Biochemist: The target is a bacterial DUF1844 domain-containing protein, and its sequence is: MVEGKSNQESKVYTQTFLGLVQSIAAAGMAQLGKMANPVTGKVEKNLEQAQSSIAMLEMLKAKTKSNLDKNEETVLDTVLTNLRLNFVEEAKKSQEKPSKSEDTKKEPAKEKDAKSEQG
The starting binder is a nanobody, numbered straight along its chain: QVQLQESGGGLVQAGGSLRLSCAASGRDFSDYSVGWFRQAPGKEREFVAAVSGSRGVTYNADSVKGRFTISRDNAKNTVSLQMNSLKPEDTAVYYCAAWRWDPSRGRLLLYWGQGTQVTVSS

Predicted complex (target, then binder):
Amino acid sequence: MVEGKSNQESKVYTQTFLGLVQSIAAAGMAQLGKMANPVTGKVEKNLEQAQSSIAMLEMLKAKTKSNLDKNEETVLDTVLTNLRLNFVEEAKKSQEKPSKSEDTKKEPAKEKDAKSEQG
Amino acid sequence: QVQLQESGGGLVQAGGSLRLSCAASGRDFSDYSVGWFRQAPGKEREFVAAVSGSRGVTYNADSVKGRFTISRDNAKNTVSLQMNSLKPEDTAVYYCAAWRWDPSRGRLLLYWGQGTQVTVSS
């Protein structure tokens, strides 16, 4: 029989799993414009990449079903919910792009008077 | 530090309605997203619905879409879950949660309530 693993290995795996989940969440939040991209220093949105980050976390949830402790499950579920809310929010902002406001054309700022009064 | 207290649970017949409320204490409630999760006996906790703090955007789980409506009242520091067309499958303890993204640490700050029981009889 191969030597069994210690409780220390299980704790390392939990820490590593939570680290991975949080890294994907941070990438998703950056892709939603909710934090600066750590490489470029810029706040930029990319909804397709954000959707991919959400899909990655959904895949992790599916592949780890029944194998997470309560803390791991709670963190993953809440991170997913947060990204989904922010995705919907940012997708709605894209649909609400400012339309051309009605022209605040300068109504005739000055009338050039044609003679209007009669005596 | 946000503290959350759920209310409004109870027993209701299938097809009926209930309205859950989550009251928050603490500062800056409008900065937090708030959501409802539920857990039936012997099952994993599952997401139900959530509402963002900044724009009031909502997101519902597919299993409750069209039947449950989440809303918030920042003046009263409350979030409500209106539950219509209830089914026995909706029987669970319902938990309120509030969270805020901390961009400097790249993680969530998260708080949970104690839960309120909803029982839907046939």
How does that design sit?

Structural biologist: It lies mostly on target helices, in three areas. From the binder's CDR3, W101 fills a pocket lined by target A25, A26, M29 and M35, while W99, L108 and L110 cover the stretch around T78. Framework F47 rests on T81, and W112 on T74. From CDR2, A50 sits on L85, Y59 on R84, and V57, S54 and R55 gather around E89. One blemish is binder E44, which faces target E73, a like charge. Everything here, poses and outcomes alike, comes from computation; nothing has been measured at the bench.

Biochemist: Start in CDR2 with a double mutant, V51P and S54Y. V51 only grazes L85, and S54 hydrogen-bonds to E89. Imagine a binder that differs from the template only there. How would its affinity compare?

Structural biologist: Much lower than the template's, by prediction, so the template stays. The model finds no dependable pose, so there are no new contacts to read. Proline stiffens a backbone and tyrosine is far bulkier than serine; either could be the problem, and the pair can't be separated.

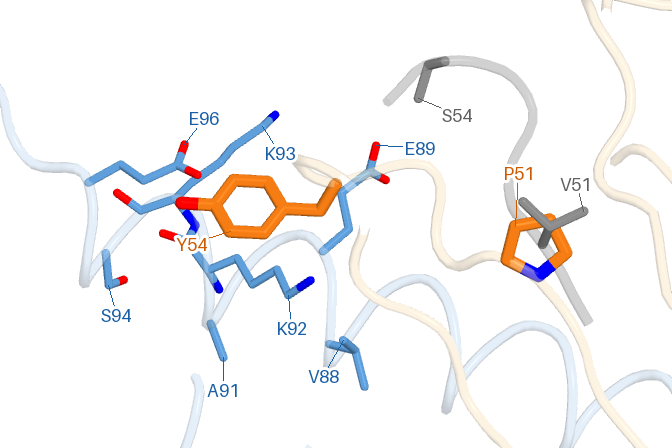
V51P and S54Y laid onto the earlier design's pose, near target V88, E89, K92, K93 and E96, with old side chains gray, new ones orange and the target's residues blue. The close-ups each come from a single predicted structure, whose polar contacts are dashed; only those that persist from model to model count as bonds in the text.

Biochemist: I'm deciding whether to order the S52Y, R107N mutant. S52, in CDR2, lightly meets L85 and E89; R107, in CDR3, lightly meets Q22. Better or worse than the template?

Structural biologist: Worse, and by a wide margin in the predictions. The template is kept. Again the modelled complex never settles. Both original contacts are slight, so their loss explains little; the bulk of Y52 in a close-fitting spot is a plausible cause, but R107N came with it.

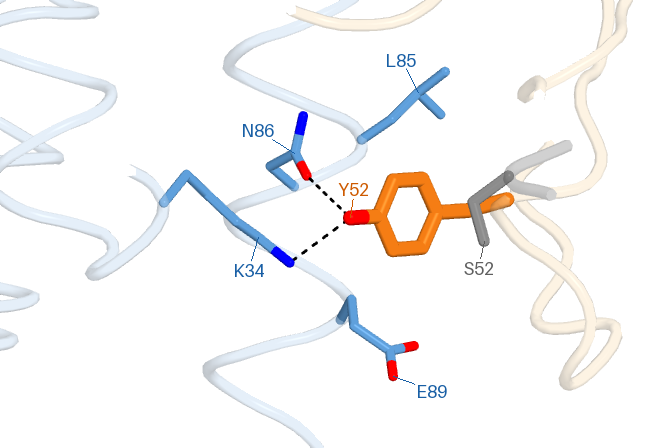
S52Y beside target K34, L85, N86 and E89.

Biochemist: Does combining A50Y with W101L improve affinity? That puts a large ring where a small alanine meets L85, and trims the tryptophan in the A25, A26, M29 and M35 pocket.

Structural biologist: No, predicted affinity drops steeply, and the template is unchanged. Neither new side chain can be placed with confidence. Leucine is greasy too, but smaller than tryptophan, so it may underfill the pocket, while Y50 may be too big for its place. The result doesn't say which matters more.

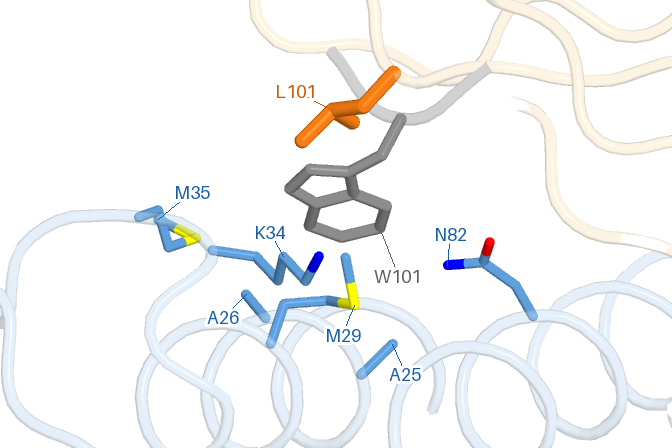
W101L laid onto the earlier design's pose, with target A25, A26, M29, K34 and M35.

Biochemist: Had the designers chosen A50I with S54K, would the binder have held on more firmly? Isoleucine is greasy like L85, and lysine's positive charge should suit E89.

Structural biologist: No, far less firmly, according to the model, and the template stands. On paper both swaps match their neighbors, yet no reliable pose emerges. Size may outweigh chemistry here, since both replacements are larger than what they replace.

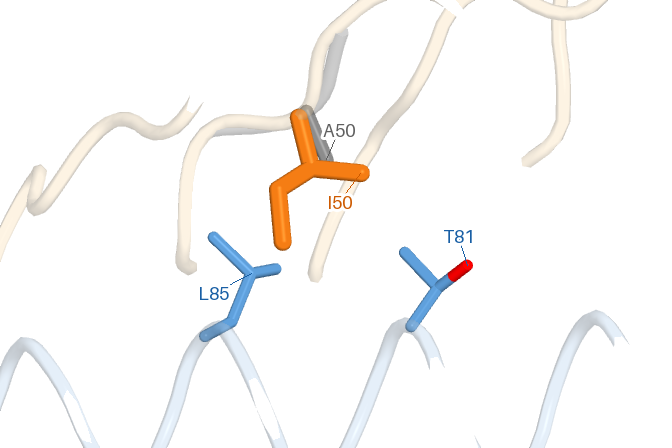
A50I laid onto the earlier design's pose, near target T81 and L85.

Biochemist: Now picture the template altered only by A50L and Y59V. The first enlarges the contact with L85; the second shortens the side chain lying on R84. How does affinity compare?

Structural biologist: Far lower, as predicted, so nothing carries forward. The interface can't be modelled with confidence. Added bulk at position 50 is again a reasonable suspect, though the loss of Y59's ring could contribute.

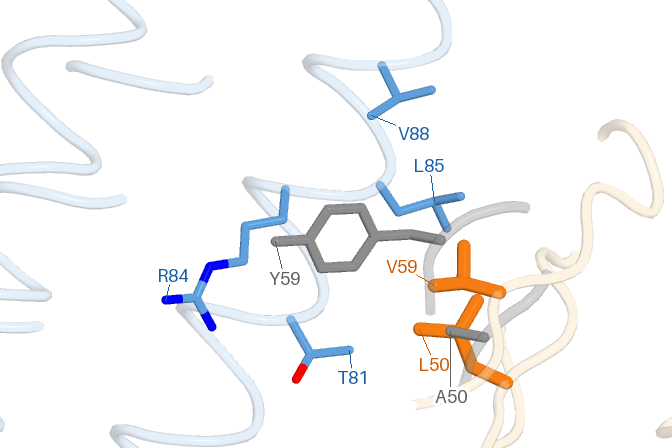
A50L and Y59V near target T81, R84, L85 and V88.

Biochemist: Should I order S33A with W99V? S33, in CDR1, just reaches L85. W99, in CDR3, covers T78, T81 and N82 and hydrogen-bonds to N82.

Structural biologist: The predictions say it is much worse, so the template remains. No trustworthy pose comes back. Valine is much smaller than tryptophan and can't make that side chain's hydrogen bond, which may leave the T78 region poorly covered. S33A is a smaller change, but it isn't tested alone.

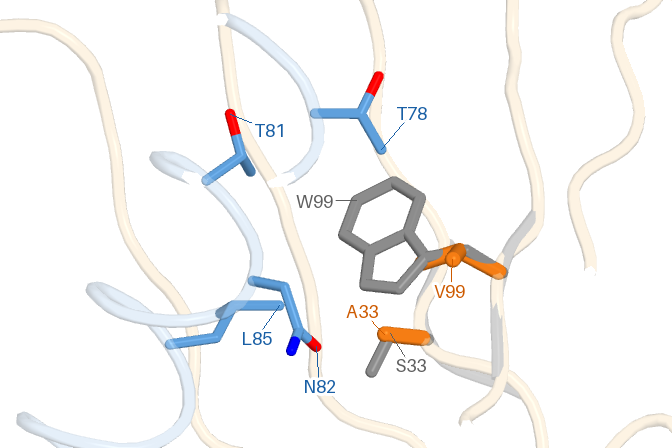
W99V and S33A laid onto the earlier design's pose, near target T78, T81, N82 and L85.

Biochemist: Tell me whether R55D plus W99L improves affinity. R55 lies on E89 and K93 and pairs its charge with E96, so aspartate reverses that charge. W99 becomes leucine.

Structural biologist: Yes, predicted affinity improves greatly, and this mutant becomes the template. On contacts alone that is surprising: D55 sits against E89 with a like charge, and L99 keeps only T78. Binder W112 does gain contact with T78. Perhaps the smaller leucine lets the surfaces close more neatly, but the contacts don't prove it, and the two mutations came together.

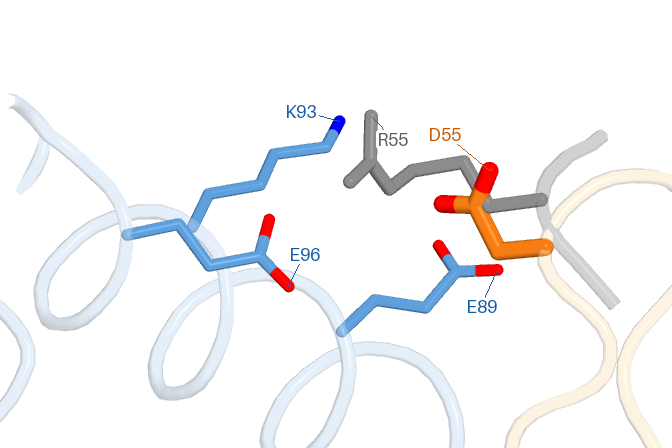
R55D near target E89, K93 and E96.

Biochemist: With D55 and L99 now in the template, would V51F and P103W have made it hold more firmly? V51 grazes L85, and P103, in CDR3, skims K34 and M35.

Structural biologist: No, much less firmly, in the modelling, and the template doesn't move. Its pose is lost. Both mutations put a large aromatic where contact was light, so crowding is the likeliest reading, at one site or both.

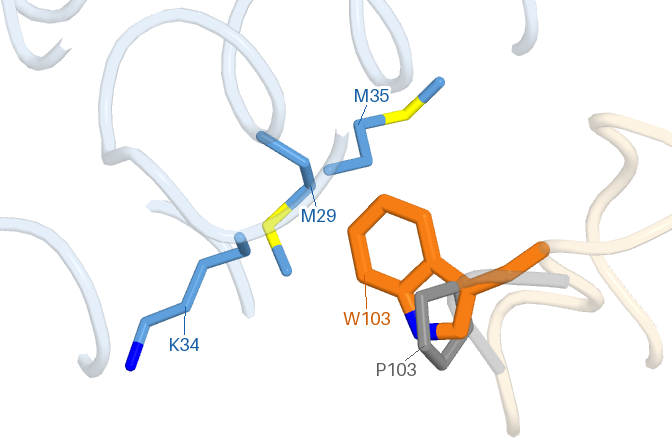
P103W near target M29, K34 and M35.

Biochemist: Take D55R, which restores the original arginine, together with P103R. How would that mutant's affinity compare?

Structural biologist: Roughly unchanged, by prediction, so the template is kept. R55 regains E89, K93 and the salt bridge with E96, while R103 only skims K34. The regained salt bridge brings no visible gain, perhaps because such a pairing is worth little at an exposed edge.

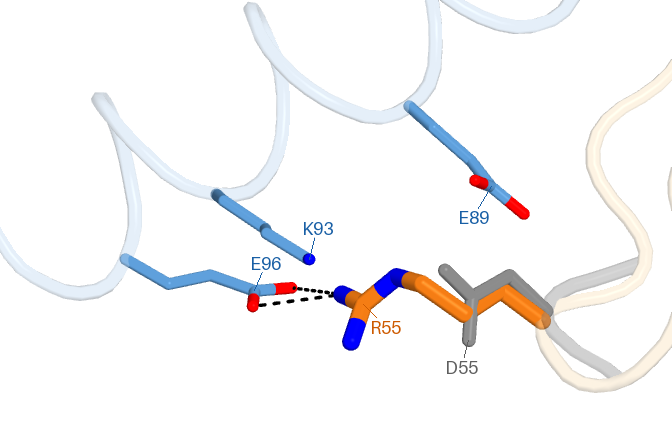
D55R near target E89, K93 and E96.

Biochemist: I'm weighing an order for P103T with L110D. Threonine would replace the proline near K34 and M35, and aspartate the CDR3 leucine resting on T78. Better or worse?

Structural biologist: Better, the predictions say, and it becomes the template. T103 makes fuller contact with M35, but D110 only brushes T74 and T78, and framework F37 loses its contact with T78. Fewer greasy contacts don't explain a gain. One possibility is that a polar side chain suits a site beside two threonines; the pair leaves credit unassigned.

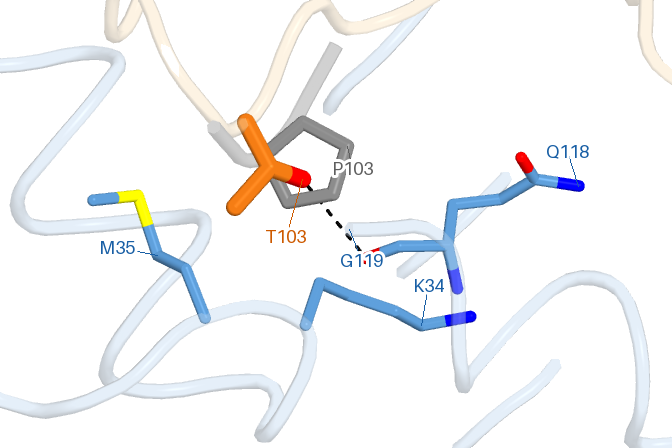
P103T near target K34, M35, Q118 and G119.

Biochemist: Does Y32G with V57P improve affinity? Y32, in CDR1, has no steady contact with the target; V57, in CDR2, lies on V88 and E89.

Structural biologist: No, predicted affinity falls sharply, and the template holds. Here the pose is readable. P57 still covers V88 and E89, and Y59 gains L85, but S54 loses its hydrogen bond to E89 and D55 loses its contact there. Proline may have shifted the loop, though Y32G could also play a part.

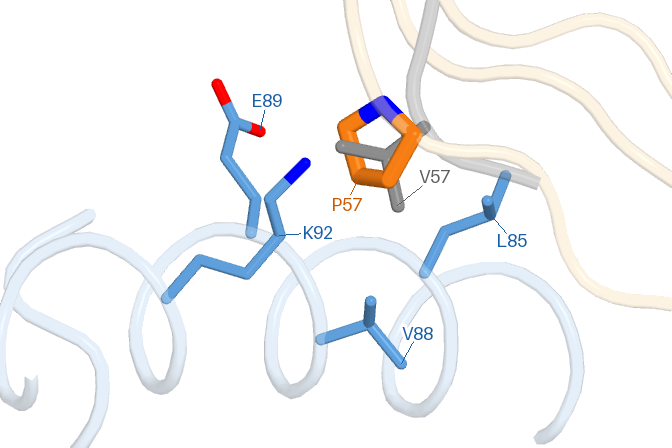
V57P near target L85, V88, E89 and K92.

Biochemist: Had the designers chosen D55E with Y59S, would the grip be firmer? One lengthens an acid near E89 and K93; the other removes the ring on R84.

Structural biologist: No, about as firm as before, in the model, so the template stays. E55 forms a salt bridge with K93, and its backbone hydrogen-bonds to E89. S52 also gains a hydrogen bond to E89. S59 gives up R84 and merely grazes L85. Gains and losses may cancel.

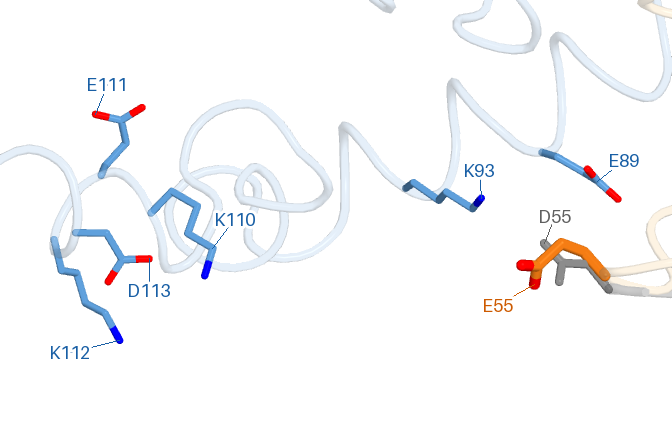
D55E near target E89, K93, K110, E111 and K112.

Biochemist: Consider A50L and S54Y together in the current template, again at L85 and E89. How would affinity compare?

Structural biologist: Much lower, the prediction runs, and the template is untouched. No pose can be trusted. Both residues are larger than the originals, so crowding is again the simplest inference, without saying which one does the harm.

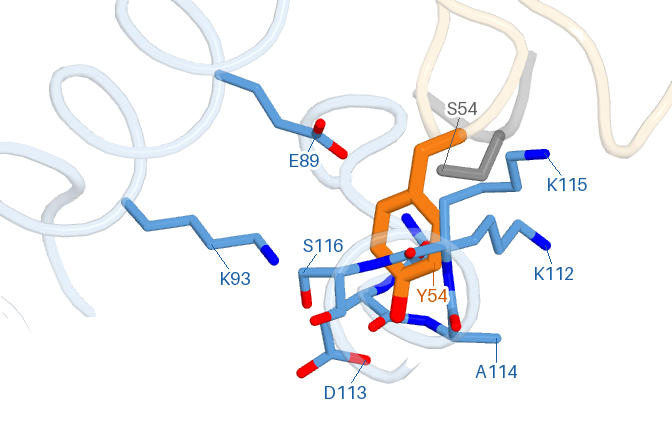
S54Y laid onto the earlier design's pose, near target E89, K93, K112, D113 and K115.

Biochemist: Is A50R with Y59Q worth ordering? Arginine would face L85, and glutamine would replace the tyrosine on R84.

Structural biologist: It is predicted to be far worse, so the template remains. The model can't settle on an interface. A long, charged side chain is a poor match for greasy L85, and it is also large. Y59Q may matter less, since Y59S was tolerated alongside D55E.

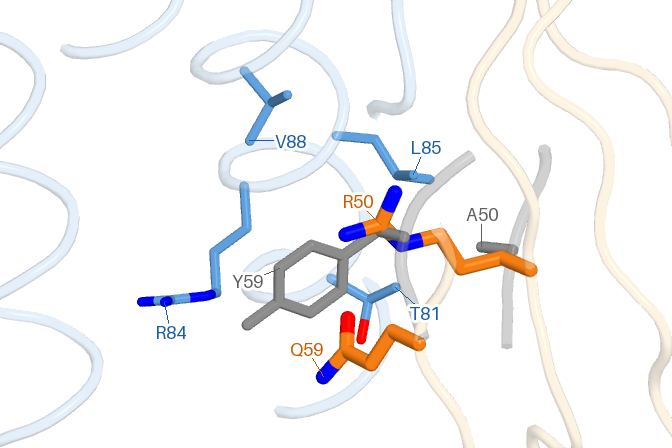
A50R and Y59Q near target T81, R84, L85 and V88.

Biochemist: Does D31K with D55R help? D31, in CDR1, has no steady target contact, and R55 would again face E89, K93 and E96.

Structural biologist: No, predicted affinity is steady, and the template is kept. K31 finds no steady contact either. R55 regains its salt bridge with E96 and its contact with K93, and its backbone hydrogen-bonds to E89. Position 55 seems to accept either charge.

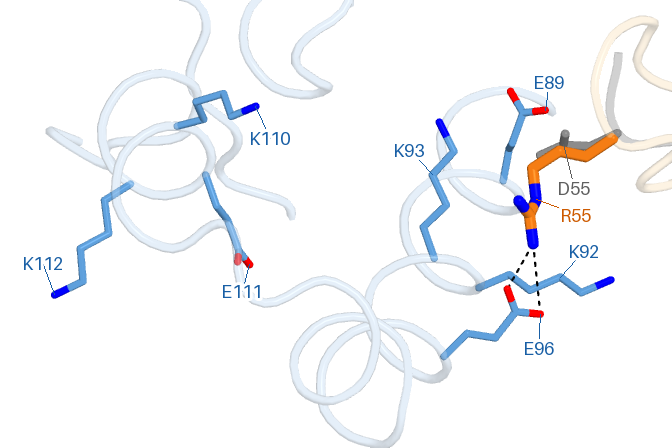
D55R near target E89, K92, K93, E96 and E111.

Biochemist: And if the designers had chosen D55R with T103P, putting back both original residues, would the binder hold more firmly?

Structural biologist: No, about as firmly as before, on the predictions, so the template stays. R55 recovers K93 and the E96 salt bridge, while P103 touches K34 and M35 only lightly. This mutant differs from the starting design only by W99L and L110D, so those two together appear to account for most of the predicted gain.

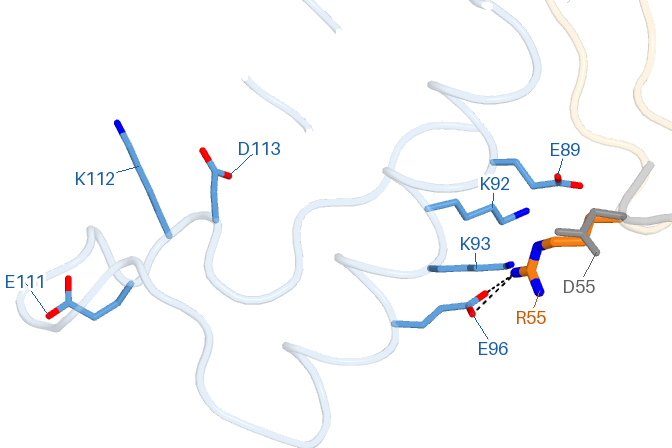
D55R near target E89, K92, K93, E96 and K112.

Biochemist: Which design comes out on top, then?

Structural biologist: The template carrying R55D, W99L, P103T and L110D, predicted to be far better than the start: QVQLQESGGGLVQAGGSLRLSCAASGRDFSDYSVGWFRQAPGKEREFVAAVSGSDGVTYNADSVKGRFTISRDNAKNTVSLQMNSLKPEDTAVYYCAALRWDTSRGRLLDYWGQGTQVTVSS

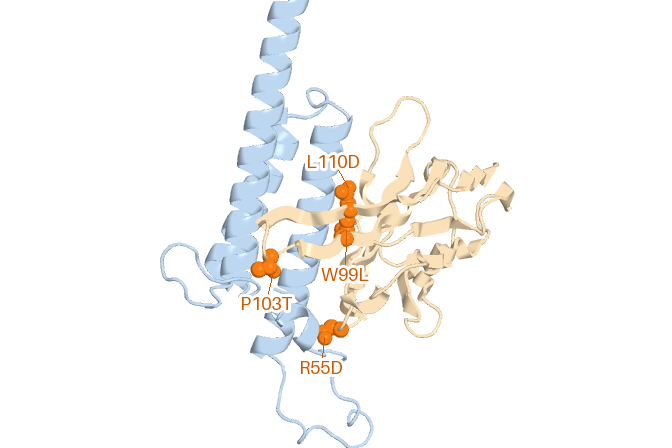
The whole final complex, target pale blue and binder pale orange, with the side chains that differ from the start as orange spheres.

Biochemist: What does this target want from a binder?

Structural biologist: The predictions favor a large aromatic at W101 for the A25, A26, M29 and M35 pocket, though its one replacement, leucine, came with A50Y. Around T78, they favor a mid-sized greasy residue at 99: leucine did well and valine poorly, each with a partner mutation. L108, F47 and W112 complete that surface and were never varied. At 110, aspartate looks at least as good as leucine.

Keep position 50 small. Tyrosine, isoleucine, leucine and arginine all coincided with large predicted losses against L85, always in pairs. Serine at 54 is the safe choice beside E89, since tyrosine and lysine both appeared in failing pairs. Avoid proline or phenylalanine at 51, tyrosine at 52 and proline at 57, with the same caution about partners.

Positions 55 and 103 are freer. Aspartate, glutamate and arginine perform alike at 55, so a salt bridge there isn't a dependable route to improvement. At 103, proline, threonine and arginine are all tolerated, while tryptophan appeared only in a failing pair. The broad lesson is to fit the helices closely before adding bulk or charge.